Client: What surface of the target, ribosomal silencing factor RsfS, does this 92-residue minibinder cover?

The target sequence is: MAIAGKELAIACARAAEEIQAEDICVLDLTGVSTLTDFMVVCSGTSLPHLKAVMRDVEKDVIEKFATSPAQAEGGSDSRWMVLDYIDVMVHVMHQELRDLYGLEDLWAEGKEVEWQDTAE

The starting binder is: PPDLSPEEQREAMRRLLRGSRLAGLTKGKLFRAIVPVVRFLVEEFPLVPDAEKQRALEEHLRSQGIPELIVEEAAALLRNKQAAHKRRKAAQ

Predicted starting complex, target first:
Amino acid sequence: MAIAGKELAIACARAAEEIQAEDICVLDLTGVSTLTDFMVVCSGTSLPHLKAVMRDVEKDVIEKFATSPAQAEGGSDSRWMVLDYIDVMVHVMHQELRDLYGLEDLWAEGKEVEWQDTAE
Amino acid sequence: PPDLSPEEQREAMRRLLRGSRLAGLTKGKLFRAIVPVVRFLVEEFPLVPDAEKQRALEEHLRSQGIPELIVEEAAALLRNKQAAHKRRKAAQ
């Protein structure tokens, strides 16, 4: 069954965690942003790892929830990749760019969403 | 560079903005274009007043045909980044 909104954002964050993306954050931007409703931000320190995170998140969400992004941005040499699910935007960023741009500072009114599984 | 006069910084800021082509971008490309511009505006032009940076950003986005709600969001991002920048400076 297709998934959207908060549940999709959580699914993306959990998929990123499974391939050991670092510093994973989910922000609820409803009422804050006109561009999207939820933002998932995660990072890593190598280009191969960032590529793997982007691909594994996309693959996992397709396999589990039959949900594909509307667009994806960032090539194989990019340090900042985006999966655009319309109401969820996933940012996979090199830690250097994560620190430089500070997306949480930019959307300071966003509210952090609890996304990790309780003990299953 | 930090040794530019205020007038030189304004000119550098206008060049940065004119080089930022935002019309027709997908949402993901728009994120990746606006965020660096906001950072540059905050960090590279310390002698340009914050209100002037905000007007320049808004005017540029409007000239590109960017919808007003997105222009307003970009202005909010700039204000938030300015506030965060000041907090980090004060903590040093």
């Amino acid at each position: 069954m297709a998934i959207a909104g908060k549940e999709l954002a959580i699914a993306c964050a959990r998929a990123a965690e499974e391939i050991q993306a670092e510093d994973i954050c989910v922000l609820d931007l409803t009422g804050v942003s006109t561009l999207t409703d939820f933002m998932v931000v995660c990072s890593g320190t190598s280009l191969p790892h960032l590529k793997a995170v982007m691909r594994d998140v996309e693959k996992d969400v397709i396999e589990k929830f039959a949900t594909s992004p509307a667009q994806a941005e960032g090539g194989s040499d990019s340090r900042w990749m985006v999966l655009d699910y319309i109401d969820v935007m996933v940012h996979v960023m090199h830690q250097e760019l994560r620190d430089l741009y500070g997306l949480e500072d930019l959307w300071a009114e966003g509210k952090e969403v609890e996304w990790q599984d309780t003990a299953e | 560079p930090p040794d530019l006069s205020p007038e030189e910084q304004r000119e550098a800021m206008r060049r940065l903005l004119r080089g930022s082509r935002l019309a027709g971008l997908t949402k993901g490309k728009l994120f990746r274009a606006i965020v660096p511009v906001v950072r540059f505006l905050v960090e590279e032009f310390p002698l340009v007043p914050d209100a002037e940076k905000q007007r320049a950003l808004e005017e540029h986005l409007r000239s590109q045909g960017i919808p007003e709600l997105i222009v307003e969001e970009a202005a909010a991002l700039l204000r938030n980044k300015q506030a965060a920048h000041k907090r980090r400076k004060a903590a040093q």

Consultant: Its second and fourth helices cover a strand surface bearing target Trp80, Val82 and Met89, the loop from Ser33 to Leu35, and the stretch from Leu100 to Glu109. All structures and binding effects here are computed, not measured.

Client: Should Pro36Tyr+Glu73Val bind worse than the starting design, our baseline?

Consultant: Yes, far worse, by prediction. In the baseline, binder Pro36 rests against target Trp80 and Tyr101, while binder Glu73 hydrogen-bonds to target Ser33, Thr34 and Trp107. Valine's side chain cannot make those bonds, but the variant has no reliable placement, so its contacts are unknown.

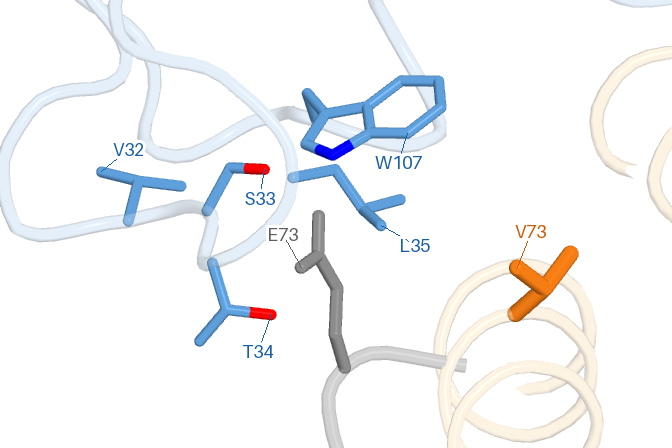
Glu73Val is overlaid on the earlier pose, with the old side chain gray, the new one orange, and target residues including Ser33, Thr34 and Trp107 blue. These views use one predicted model apiece and draw its polar contacts as dashes; the text follows the consensus of the predictions, so the two can differ.

Client: Is Phe31Leu+Val35Phe expected to keep, gain or lose binding?

Consultant: It is expected to lose a great deal. Binder Leu31 retains target Leu35, Met89 and Trp107 but gives up His91, and binder Phe35 loses valine's contact with target Tyr101. The ring may be too bulky there, though this round cannot separate the mutations.

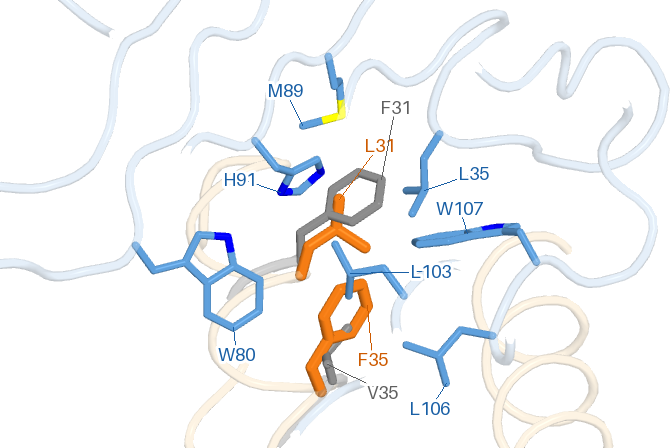
Phe31Leu+Val35Phe is shown with target Leu35, Trp80, Met89, His91 and Trp107.

Client: How's binding affected by Val35Trp+Glu73Tyr?

Consultant: Very negatively, in the prediction, and no dependable complex emerges. Binder Val35 normally nestles among target Trp80, Tyr101, Leu103, Leu106 and Trp107. Tryptophan could crowd that hydrophobic patch, while tyrosine could disrupt the glutamate's hydrogen bonds.

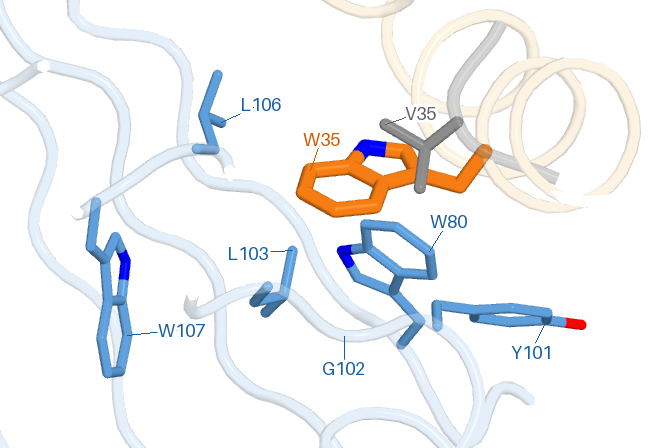
Val35Trp is shown among target Trp80, Tyr101, Leu103, Leu106 and Trp107.

Client: Is Arg32Leu+Glu73Ala an upgrade over the baseline?

Consultant: No, it's a predicted downgrade. Binder Leu32 still touches target Trp80 and Val82, but binder Ala73 keeps only target Leu35. The lost hydrogen bonds may outweigh gains elsewhere, including a salt bridge from binder Lys81 to target Asp105.

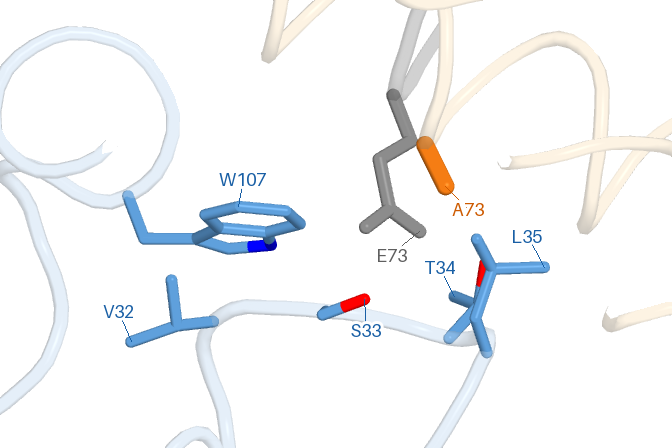
Glu73Ala is shown beside target Ser33, Thr34, Leu35 and Trp107.

Client: We are deciding what to keep, so should Arg39Asn+Leu69Ser bind worse than the baseline?

Consultant: No, it is predicted to bind better. Binder Asn39 keeps target Tyr101 and lets go of Leu100, while binder Ser69 touches target Thr34 as leucine does. A small polar residue may suit that threonine, but the contacts don't really explain the gain. Both mutations enter the baseline.

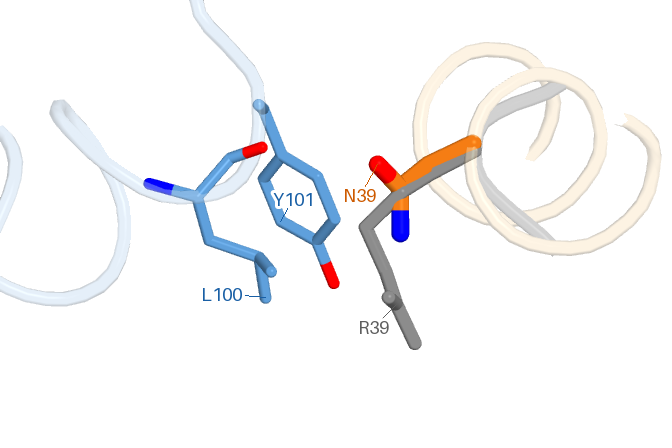
Arg39Asn is shown with target Leu100 and Tyr101.

Client: Would Leu77Gly+Arg87Glu keep, gain or lose binding?

Consultant: The prediction is a heavy loss. Binder Leu77, in the fourth helix, lies against target Leu106 and Trp107, whereas glycine only grazes Leu106 and may also loosen the helix. Binder position 87 loses its faint contact with target Asp105.

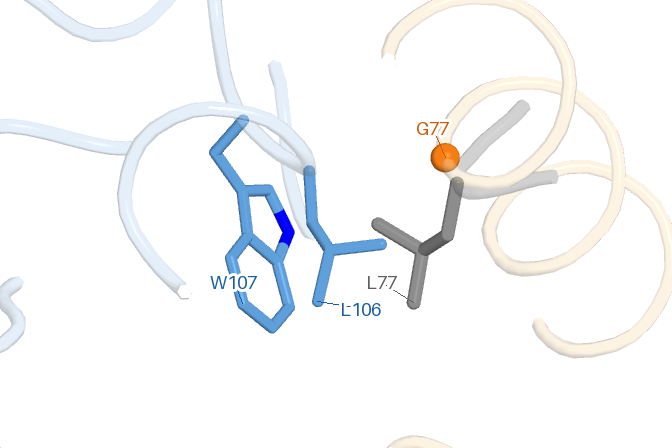
Leu77Gly is shown with target Leu106 and Trp107.

Client: What does Ile70Arg+Glu73Asp do to binding?

Consultant: It sharply weakens predicted binding. Binder Ile70 touches target Leu35, but arginine finds no lasting partner. Binder Asp73 bonds to target Thr34 and the Leu35 backbone while missing Ser33 and Trp107, which suggests that reach matters as well as charge.

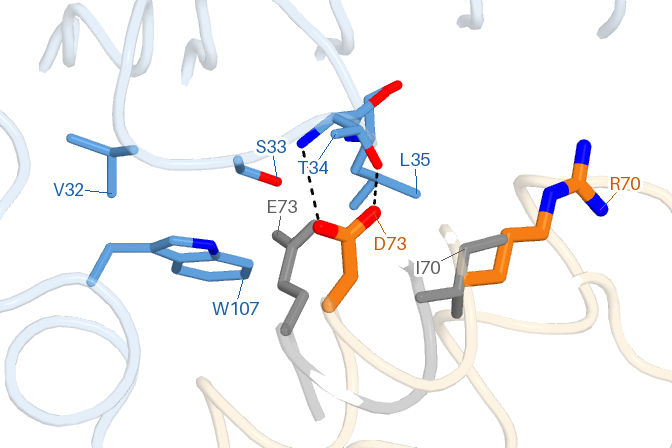
Ile70Arg+Glu73Asp is shown beside target Ser33, Thr34, Leu35 and Trp107.

Client: Does Leu77Met+Asn80Trp count as an upgrade?

Consultant: No, it's a steep downgrade as modelled. Binder Met77 keeps target Leu106 but loses Trp107. Binder Trp80 lies against target Leu106, Trp107 and Glu109, without asparagine's hydrogen bonds to Glu109 and the Leu106 backbone. The added bulk apparently fails to compensate.

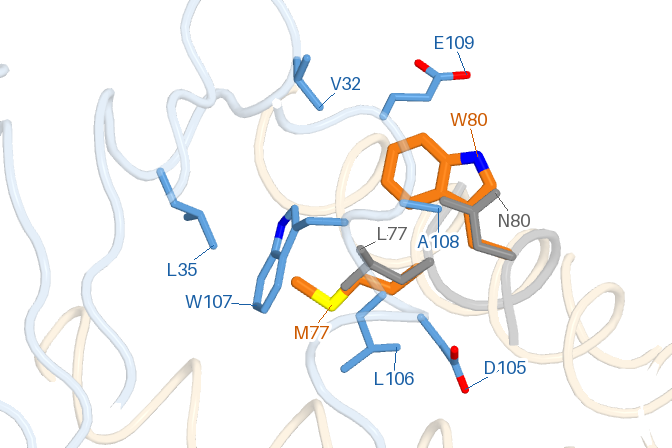
Leu77Met+Asn80Trp is shown with target Leu106, Trp107 and Glu109.

Client: May I ask whether Arg32Gln+Asn80Glu should bind worse than the baseline?

Consultant: Yes, it is predicted to be much worse, with no trustworthy docked arrangement. Baseline Arg32 lies along target Trp80 and Val82 and bonds to the Trp80 backbone. Glutamine may fall short of that, and a glutamate at binder position 80 could repel target Glu109.

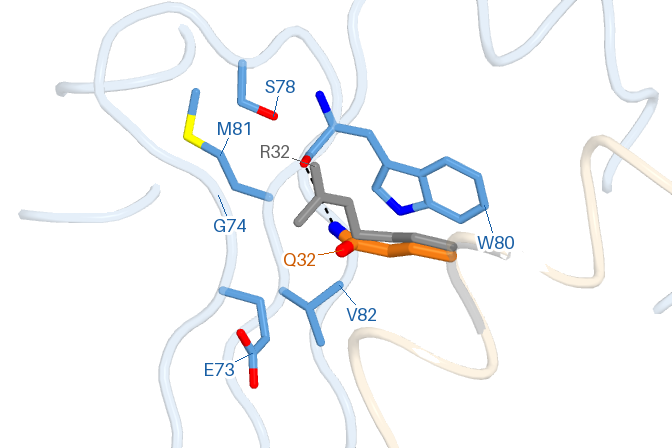
Arg32Gln is shown near target Glu73, Ser78, Trp80 and Val82.

Client: Do you expect Leu77Glu+Asn80Ser to keep, gain or lose binding?

Consultant: I expect a large loss. The variant's position on the target is uncertain, so I can only infer why. Glutamate brings charge to where leucine meets target Leu106 and Trp107, and serine may be too short for asparagine's hydrogen bonds.

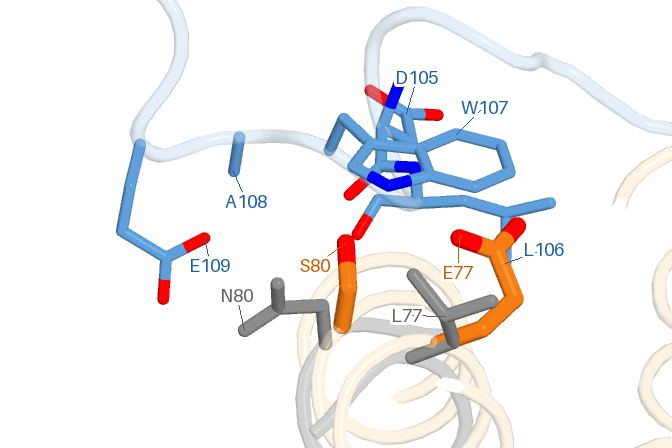
Leu77Glu+Asn80Ser is overlaid on the earlier pose beside target Leu106, Trp107 and Glu109.

Client: How does binding respond to Ile70Thr+Leu77Tyr?

Consultant: Very poorly, by prediction, and the binder has no convincing placement. Threonine offers target Leu35 less hydrophobic surface than isoleucine, and tyrosine may fit awkwardly against target Leu106 and Trp107. Either could be responsible.

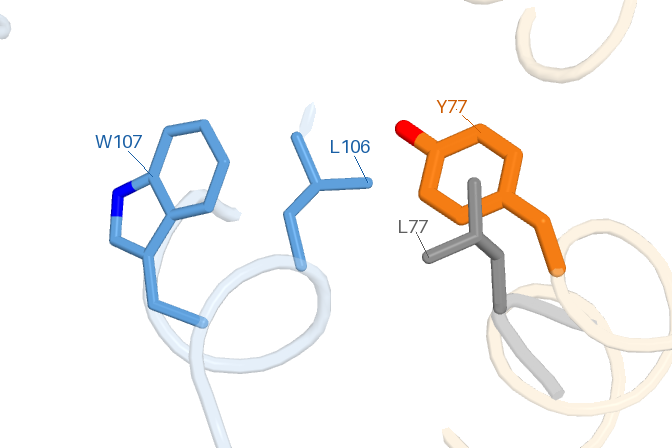
Leu77Tyr is shown with target Leu106 and Trp107.

Client: Is Gly28Ser+Val35Ala an upgrade for binding?

Consultant: No, it's a predicted sideways move. Where glycine hardly reaches the target, binder Ser28 hydrogen-bonds to target Glu73 and Asp84. However, binder Ala35 loses target Leu103, Leu106 and Trp107, and binder Thr26 and Lys27 shed some hydrogen bonds. Gains and losses may cancel, and the baseline stays.

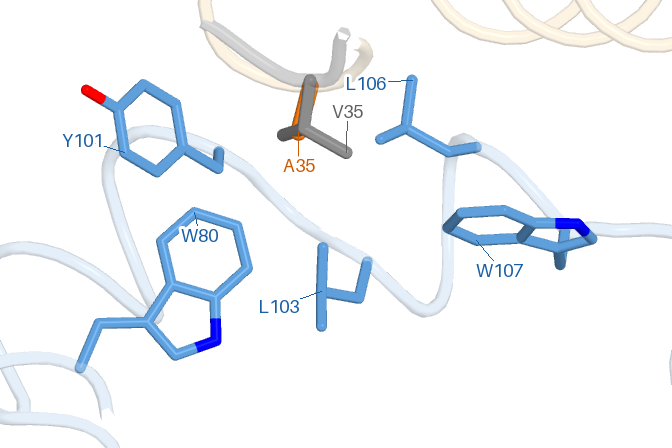
Val35Ala is shown among target Trp80, Tyr101, Leu103, Leu106 and Trp107.

Client: Should Pro1Ser+Phe31Leu bind worse than the baseline?

Consultant: No, it is expected to bind better, and both mutations join the baseline. Binder position 1 has no stable target contact either way. Binder Leu31 keeps target Leu35, Met89 and Trp107 while dropping Met39 and His91. Meanwhile, binder Arg32 gains a hydrogen bond to target Ser78, and binder Asn39 reaches target Leu100.

The smaller side chain may let the second helix settle, though neither mutation is tested alone. This also makes Val35Phe the likelier culprit in the second round.

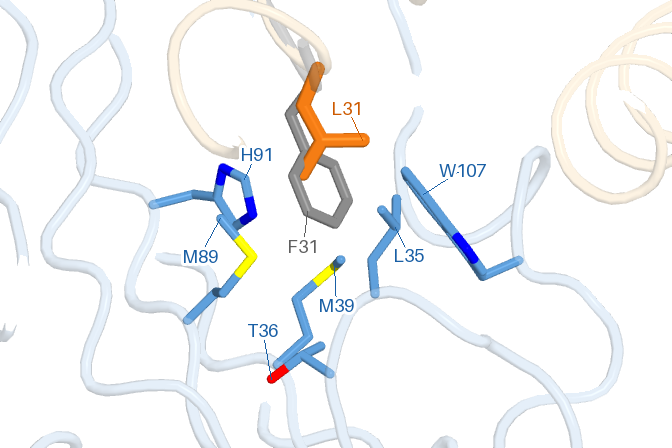
Phe31Leu is shown with target Leu35, Met39, Met89, His91 and Trp107.

Client: Is Ala23Arg+Asn80Arg likely to keep, gain or lose binding?

Consultant: It is predicted to lose a lot. Binder loop position 23 has no regular partner before or after. Binder Arg80 keeps the bond to target Leu106's backbone and forms a salt bridge with Glu109. Binder Asn39 and Lys81 lose hold of target Leu100, but the contacts hardly explain so large a drop.

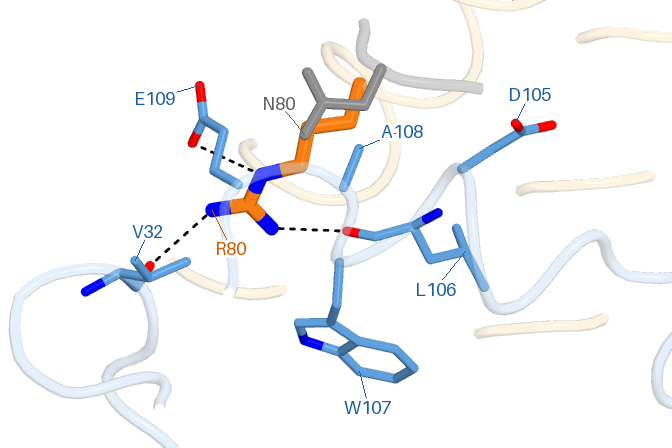
Asn80Arg is shown beside target Leu106, Ala108 and Glu109.

Client: How's binding affected by Gly28Tyr+Lys29Tyr?

Consultant: Negatively, as computed. Binder Tyr28 leans on target Glu73 and Val82, which glycine only brushes, and binder Tyr29 replaces lysine's packing against that glutamate with a hydrogen bond. Yet binder Thr26 and Arg32 lose their bonds to target Glu73 and Ser78 respectively, so the rings may displace their neighbours.

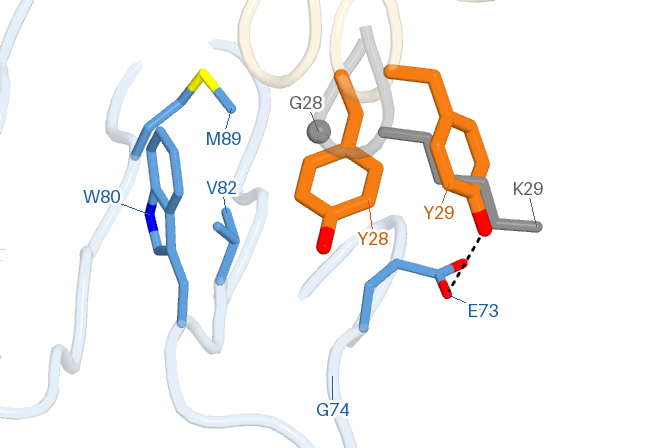
Gly28Tyr+Lys29Tyr is shown with target Glu73, Val82 and Met89.

Client: Would Arg32Ser+Leu77Met be an upgrade?

Consultant: No, a major downgrade is predicted. Binder Ser32 still touches target Trp80, but lacks arginine's hydrogen bonds and its contacts with target Glu73 and Val82. Binder Met77 retains target Leu106 and Trp107 here. That points toward the serine, although methionine also appears in an earlier losing pair.

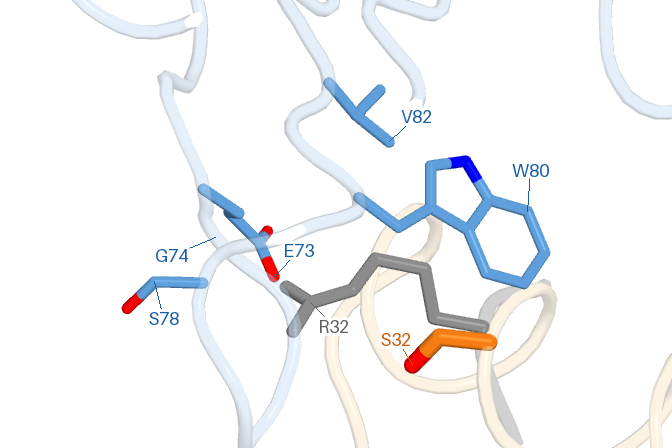
Arg32Ser is shown near target Glu73, Ser78, Trp80 and Val82.

Client: Should we expect Leu31Lys+Lys81Tyr to bind worse than the baseline?

Consultant: Yes, far worse in the prediction, which leaves the complex unresolved. Lysine would put a charge where leucine meets target Leu35, Met89 and Trp107. Tyrosine probably cannot reproduce binder Lys81's bonds to the backbone of target Leu100 and Tyr101.

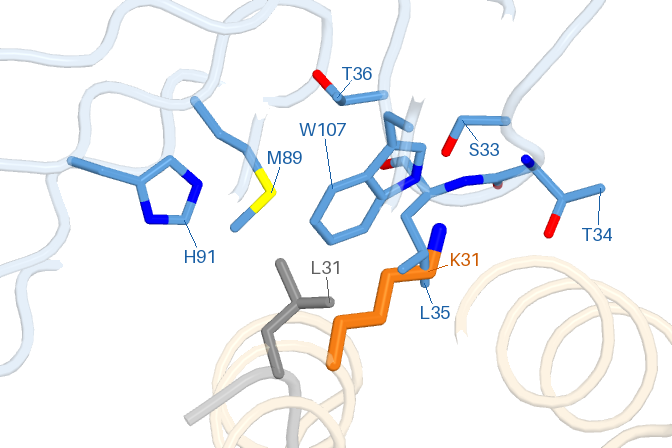
Leu31Lys is overlaid on the earlier pose among target Leu35, Met89 and Trp107.

Client: Would Lys29Asn+Glu73Arg keep, gain or lose binding?

Consultant: A severe loss is expected, with no credible bound position. Asparagine removes a positive charge beside target Glu73. Replacing the binder's own Glu73 with arginine swaps a hydrogen-bond acceptor for a longer donor, probably a poor match for target Ser33, Thr34 and Trp107.

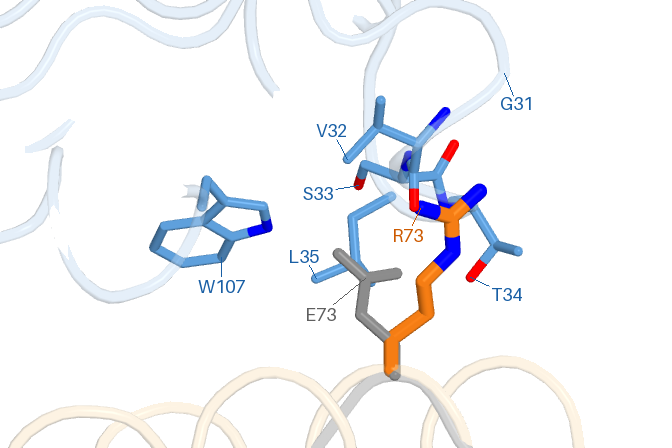
Glu73Arg is overlaid on the earlier pose beside target Ser33, Thr34 and Trp107.

Client: Which design comes out best overall?

Consultant: The one carrying Pro1Ser+Phe31Leu+Arg39Asn+Leu69Ser. It is predicted to bind far better than the start, with a confidently modelled interface.

Its sequence is: SPDLSPEEQREAMRRLLRGSRLAGLTKGKLLRAIVPVVNFLVEEFPLVPDAEKQRALEEHLRSQGIPESIVEEAAALLRNKQAAHKRRKAAQ

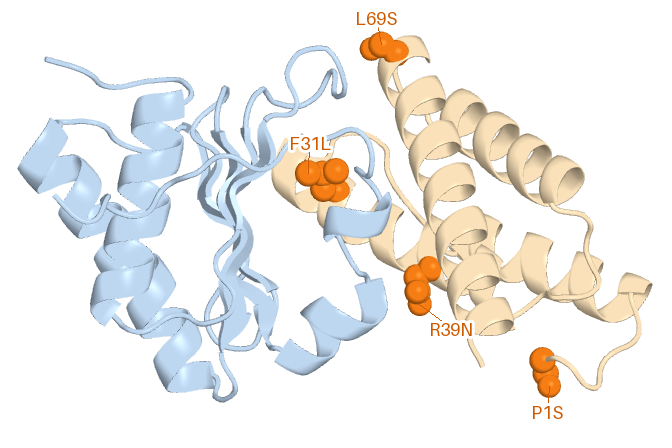
The final complex is shown with the target pale blue, the binder pale orange, and side chains that differ from the start as orange spheres.

Client: So what does this target want from a binder?

Consultant: The predictions favor a hydrophobic centre of moderately sized side chains with polar contacts around it, though paired mutations make each preference an inference. Binder Leu31, Val35, Ile70 and Leu77 form that centre, covering target Leu35, Trp80, Met89, Leu106 and Trp107.

Around it, they favor binder Glu73 for reaching target Ser33, Thr34 and Trp107, and the long binder Arg32 for lying along target Trp80 and bonding to Ser78. Binder Asn80 and Lys81 supply hydrogen bonds to the target's backbone. At binder positions 39 and 69, the smaller polar pair of asparagine and serine is preferred.

The predictions discourage charge in the centre, aromatic bulk at binder position 35 or at 28 and 29 together, and replacing binder Arg32, Glu73, Leu77 or Asn80. They favor preserving this fit over adding contacts, since even variants that gain a salt bridge can fare much worse.